# Shaping a minibinder against a limpet TCTP protein

The target is a TCTP domain-containing protein from the limpet Patella, possibly a single domain of it.

Target sequence: MLIFKDKVTGDELFSDANNMKLVDHIYYEVYGKVRTENTGIDESLLGSNPSAEEAQETACDGSVSGIDVVLANRLKPTGFDKKGFGTLIKDYFKKGIAALDDEGIPKEEIDEIKKRCGEKCKKLYSEYKEMEFWLGESQEPEGLIGISYYTGDTEVTMIFFKFGLNIEKF

Its site spans several strands and the neighbouring helices and loops. The binder is a helical miniprotein of 81 residues.

Starting binder: SLREQLERVLALLAEVIAGNPALVEQQARRVERIAEKIRERGGSDAEVAREVEDYVRAAMERRGDPPEAREYIELARRILQ

Backbone model:
């Protein structure tokens, strides 16, 4: 099992419990789904240690709902105005590109990656109103920002930039 | 279709209205965006979209009483039918 942690804070952000794709050595697309679960029925479903997290994630009617990645990793919402989002994603792409030399990526491939990053950056910026933003459980302001958007009725894609991640194998 | 998408997001909003405030706000924003696209296309659906937005706004103002808020969302869903 692979766990992807915030390099700065150590927070768990996502794991290979979700399908994912590493795009251009720059960012992960993590494929999640909105779920609703009843927290009052956990002893027979989850084994001997129904976690305190399920008890802590209470809705007023005894159910818990949210994006599966957010629930599993206790991600916390945060916000940006459009200008702040533009600054964020430009910086994130710049950092991801800067790391490519250290990863041994051929220069010709880096040039192609830069072009695609420019296009993706513009697309994300233009779709700012459809984006939601996430921090790890600690809510540290220096933490890596996760970005989410809906790709279907309950289907969500979350973006986490590789430069900010530490991968631990368990 | 946009109208079917709007119905499905309203159904999710009704399901989650008593729960996580951040998720509730996300679904309300999705309703607004879909309704806006419908209004931009015009025609008879534009008035329906405005009514849906009004009911969702009423539901969001009443989140302190989830059963009442849910009733407004269900009214919005009936309008789409």
């Amino acid at each position: 099992m692979l766990i992807f942690k915030d390099k700065v804070t150590g927070d768990e952000l996502f794991s290979d419990a979700n399908n994912m794709k590493l795009v251009d050595h720059i960012y992960y697309e993590v494929y999640g789904k909105v779920r609703t679960e009843n927290t009052g029925i956990d002893e027979s479903l989850l084994g001997s240690n129904p976690s305190a997290e399920e008890a802590q994630e209470t809705a007023c009617d005894g159910s818990v709902s949210g994006i599966d990645v957010v629930l599993a990793n206790r991600l916390k919402p945060t916000g940006f105005d459009k200008k702040g989002f533009g600054t964020l994603i430009k910086d994130y792409f710049k950092k991801g590109i800067a790391a490519l030399d250290d990863e041994g990526i051929p220069k010709e491939e880096i040039d192609e990656i830069k072009k695609r990053c420019g296009e993706k950056c513009k697309k994300l910026y233009s779709e700012y109103k459809e984006m939601e933003f996430w921090l790890g459980e600690s809510q540290e302001p220096e933490g890596l920002i996760g970005i989410s958007y809906y790709t279907g009725d309950t289907e969500v894609t979350m973006i986490f930039f590789k430069f900010g991640l530490n991968i631990e194998k368990f | 279709s946009l109208r079917e998408q709007l119905e499905r997001v309203l159904a999710l909003l009704a399901e989650v209205i008593a729960g996580n405030p951040a998720l509730v706000e996300q679904q309300a924003r999705r309703v607004e965006r879909i309704a806006e696209k419908i209004r931009e296309r015009g025609g008879s659906d534009a008035e329906v979209a405005r009514e849906v937005e009004d009911y969702v706004r009423a539901a969001m103002e009443r989140r302190g009483d989830p059963p009442e808020a849910r009733e407004y969302i269900e009214l919005a869903r009936r309008i789409l039918q």

All structures and changes in binding here come from computation, not experiment. Each design makes substitutions in the template, the best binder so far, and they carry forward only where stated.

## The loop and helix 4

What does A18Y do in the binder's loop?

Result: It scores below the template. A18 lightly brushes target A59 and C60, whereas the tyrosine design cannot be placed reliably. There may be too little room for a ring.

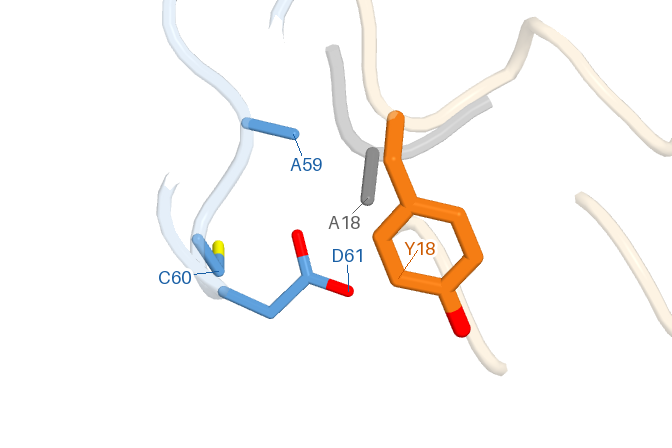
A18Y near target A59, C60 and D61, with the old side chain gray, the new one orange and target residues blue. Each close-up shows one of several predicted models, with close polar atoms joined by dashes; the discussion ignores those that don't recur across predictions.

How does P66F fare in helix 4?

Result: It is predicted to be neutral. P66 rests against target C60. Phenylalanine offers more nonpolar surface, but leaves the binding geometry uncertain.

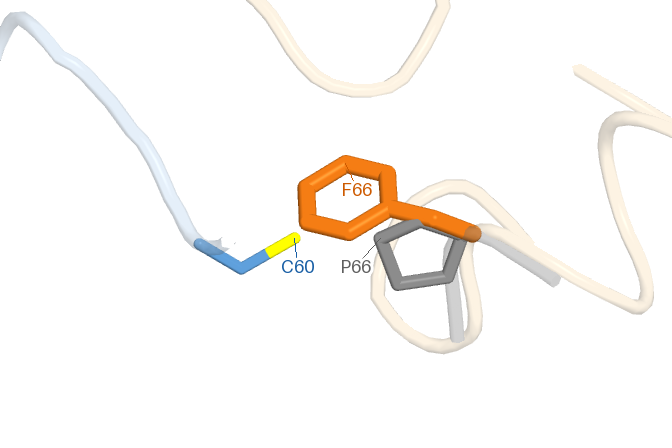
P66F beside target C60.

## Along helix 2

What follows from Q26A/Q27T/R33H?

Result: The combination is predicted to destabilize the complex. In the template, Q26 and Q27 hydrogen-bond to target Y150, while R33 lies against target K129 and E130 and bonds to the K129 backbone. Shorter side chains may not reach these partners, but the new arrangement is unclear and no single substitution can be blamed.

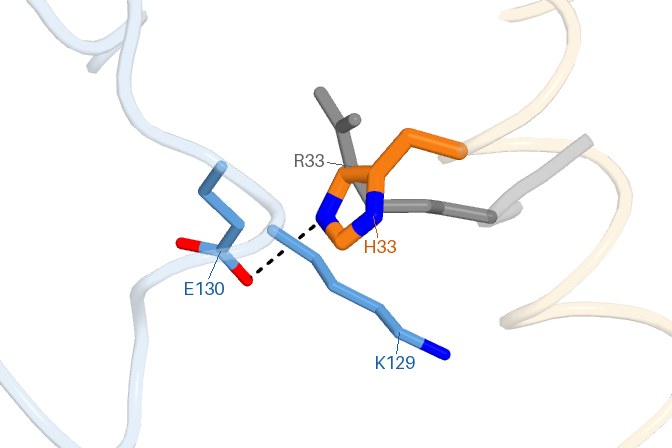
R33H with target K129 and E130.

What happens with L23F?

Result: This design is predicted to bind better and becomes the template. Like leucine, phenylalanine sits against target V34, S65 and G66. Glycine has no side chain, so a flat ring may cover this patch more fully. The gain comes although binder A22 loses contact with target P77, and binder Q26 its hydrogen bond to target Y150.

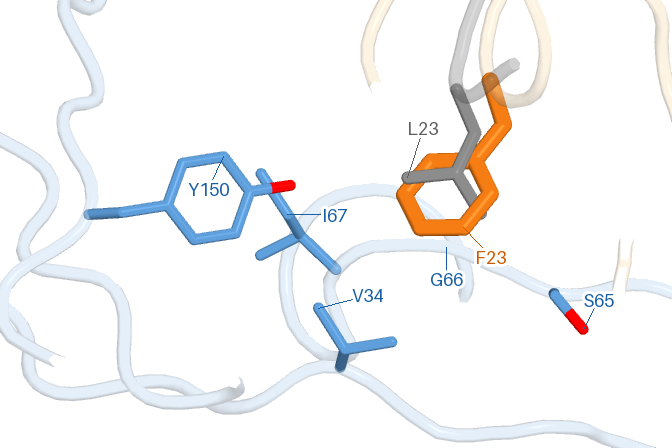
L23F among target V34, S65, G66, I67 and Y150.

How does the complex respond to R29P?

Result: The substitution is predicted to be strongly deleterious. R29 forms a salt bridge with target E132, and with proline no dependable binding mode emerges. Proline removes the charge and lacks the amide hydrogen a helix needs, so both effects may contribute.

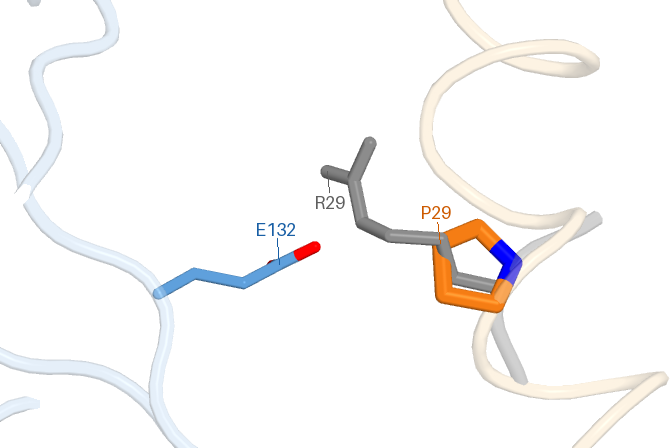
R29P beside target E132.

What about the charge reversal R41E?

Result: It scores about level with the template. Neither arginine nor glutamate keeps contact with the target from this far along helix 2, which probably explains the indifference.

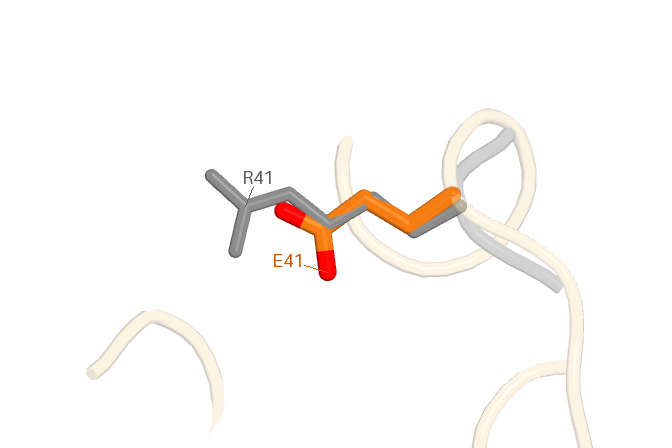
R41E, with no target residue near enough to show.

What is the effect of F23M/Q27S/R30V?

Result: The design is far inferior by the score, and its placement is uncertain. It gives up the F23 ring, the Q27 amide that bonds to target Y150, and R30, which leans on Y150 and hydrogen-bonds to the target backbone at G152 and D153. Valine's side chain cannot make such bonds, though the three effects cannot be separated.

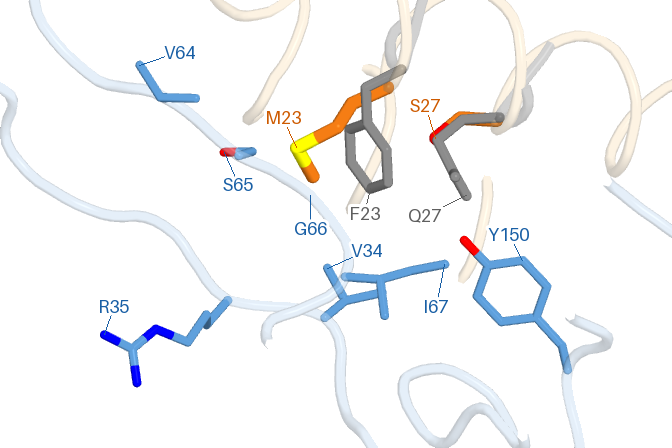
F23M and Q27S overlaid on the template's pose, with target V34, R35, V64, S65, G66, I67 and Y150.

## The loop and helix 1

Does N20D alter the prediction?

Result: It is predicted to be neutral. In the loop, N20 grazes target V64 and S65, and the similarly sized aspartate grazes only S65. Such marginal contact may leave the new charge little to act on.

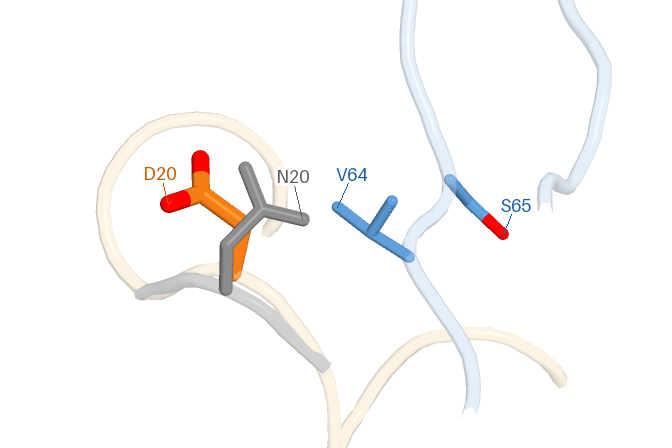
N20D near target V64 and S65.

How does L12F fare in helix 1?

Result: It is predicted to bind much worse. L12 only just reaches target V34, and the phenylalanine design finds no clear position on the target. That faint contact does not explain so large a loss.

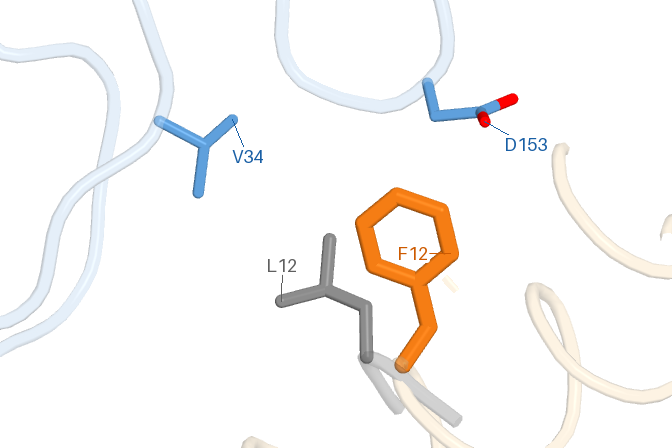
L12F overlaid on the template's pose, near target V34 and D153.

## The early turns of helix 2

What does A22V change?

Result: It is predicted to stabilize the complex and joins the template. A22 has no lasting target contact at this stage, while valine reaches target P77. Its branched, nonpolar side chain plausibly fills a gap beside the proline ring.

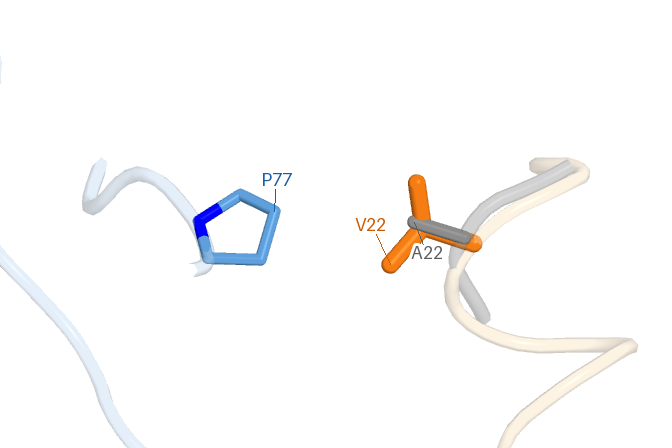
A22V beside target P77.

What comes of Q27R?

Result: The design scores far below the template. Q27 hydrogen-bonds to target Y150, and with arginine the complex cannot be modelled confidently. Arginine also donates hydrogen bonds, but its length and charge may not suit a spot that accepts a neutral amide.

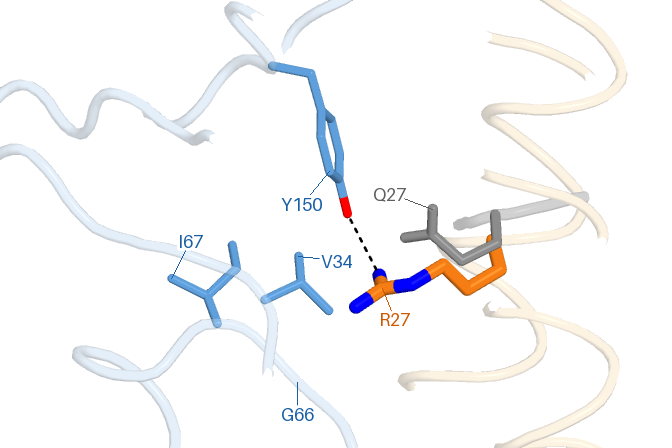
Q27R among target V34, G66, I67 and Y150.

And Q26S, one position earlier?

Result: This design is far superior by the score and becomes the template. Q26 lies against target E132 and W134, whereas serine hydrogen-bonds to E132. Binder N20 also gains a hydrogen bond to the backbone of target S65, suggesting that the smaller side chain lets the binder settle more snugly.

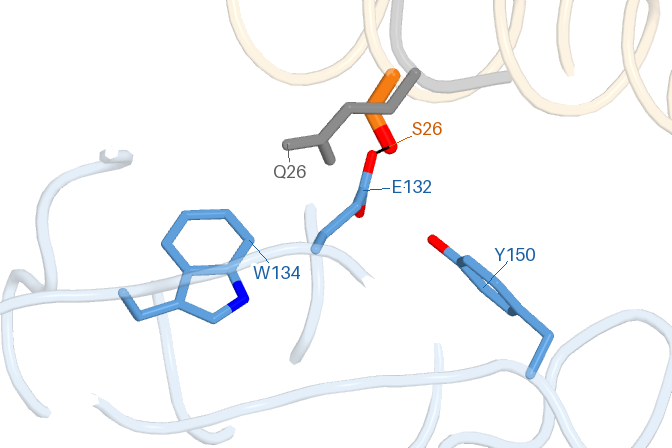
Q26S with target E132, W134 and Y150.

## The rim and beyond

What do A18G/R41E/L75A do together?

Result: They are predicted to be beneficial, and all three enter the template. None of the old residues holds a steady target contact, and afterwards only G18 brushes target A59 and C60. Glycine may relax the loop, and R41E alone is neutral in an earlier template, but the contacts do not establish the source of the gain.

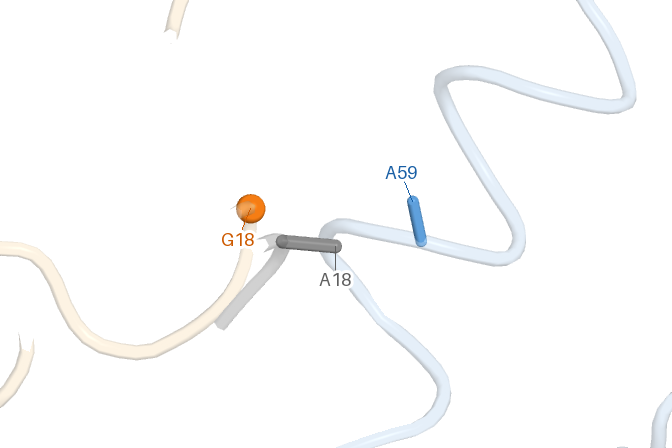
A18G near target A59, with the old binder overlaid on the new pose.

## The face of helix 1

What happens with L12R?

Result: It is predicted to destabilize the complex greatly. In this template L12 nestles against target V34, while arginine only skims V34 and T154. The binder shifts, and its E15 loses both packing and a hydrogen bond with target T36. A long, charged side chain seems poorly matched to the nonpolar valine.

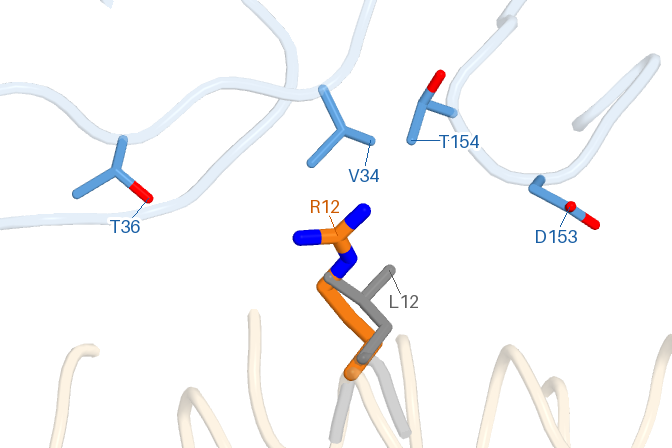
L12R with target V34, T36, D153 and T154.

How does R8N compare?

Result: It scores about the same as the template. R8 forms a salt bridge with target D153. Asparagine stays against that residue and makes a hydrogen bond instead, which apparently compensates.

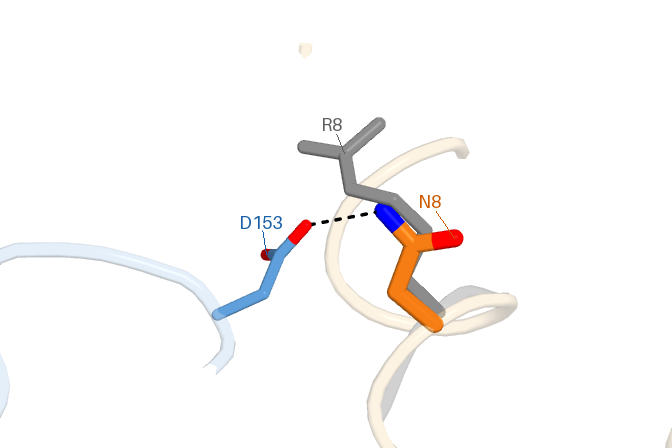
R8N beside target D153.

What does L12I do?

Result: It is predicted to bind about equally well. Isoleucine trades leucine's packing against target V34 for glancing contacts with D153 and T154. Taken with phenylalanine and arginine, this suggests that moderate size and aliphatic character matter more here than the V34 contact itself.

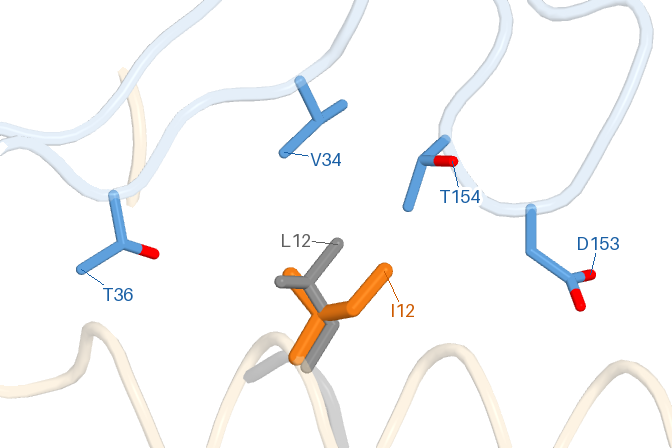
L12I with target V34, T36, D153 and T154.

## Across helices 1 and 2

What follows from R8Y/R30W/R33N?

Result: The set is predicted to be highly deleterious, and the binder's position becomes doubtful. Binder R8 and R33 form salt bridges with target D153 and E130 respectively, while R30 bonds to the target backbone. Removing three positive charges near acidic residues is a plausible cause, though their shares are unknown.

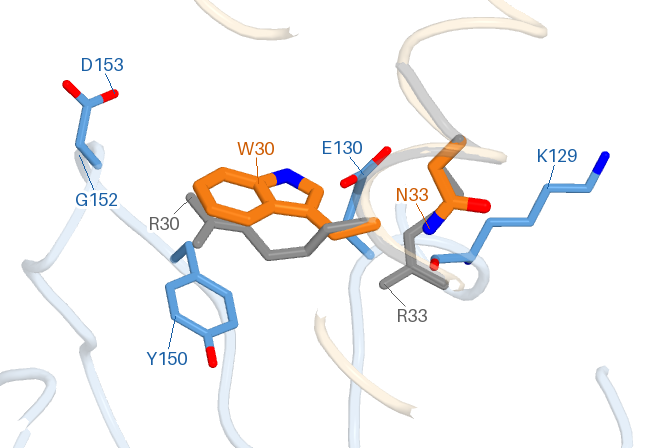
R30W and R33N overlaid on the template's pose, with target K129, E130, Y150, G152 and D153.

How does E15S/F23Y/S26N fare?

Result: It scores far below the template, without a trustworthy model of the complex. Serine may fall short of E15's partner, target T36. Tyrosine brings a hydroxyl to the patch around target V34, and asparagine may disturb the bond from S26 to target E132. Any of these could contribute.

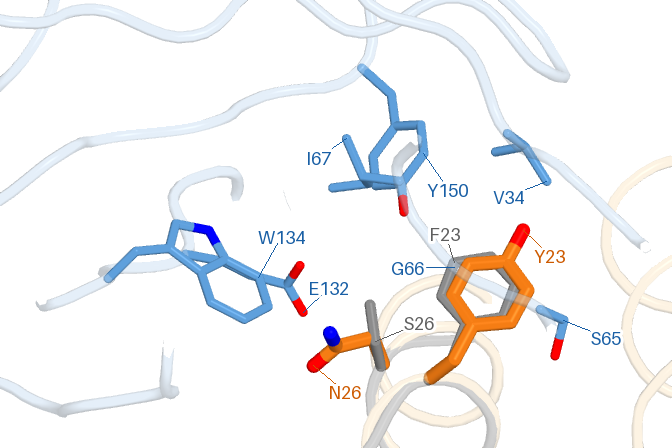
F23Y and S26N overlaid on the template's pose, with target V34, S65, G66, I67, E132, W134 and Y150.

## The whole interface

The best design carries A18G/A22V/L23F/Q26S/R41E/L75A and is predicted to bind far better than the starting binder.

Final binder: SLREQLERVLALLAEVIGGNPVFVESQARRVERIAEKIREEGGSDAEVAREVEDYVRAAMERRGDPPEAREYIEAARRILQ

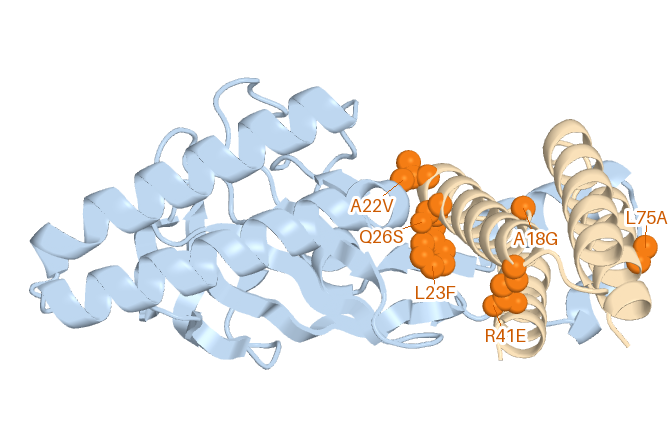
The final complex, with the target pale blue, the binder pale orange and side chains that differ from the start as orange spheres.

The predictions favor an interface carried by binder helix 2: valine at 22 against target P77 and W134, phenylalanine at 23 over target V34, S65 and G66, and a small hydrogen-bond donor, serine, at 26 facing target E132. They also favor keeping binder Q27 and R30 around target Y150, and positive side chains at 29 and 33 opposite target E132 and E130, although 30 and 33 change only in combinations.

On helix 1, they favor leucine or isoleucine at 12 and accept arginine or asparagine at 8. In the model, binder E15 and N20 add hydrogen bonds, and binder E36 and K37 form salt bridges with target K129 and E130.

They disfavor phenylalanine or arginine at 12, tyrosine at 18, arginine at 27, proline at 29, and replacing several polar contacts of helix 2 at once.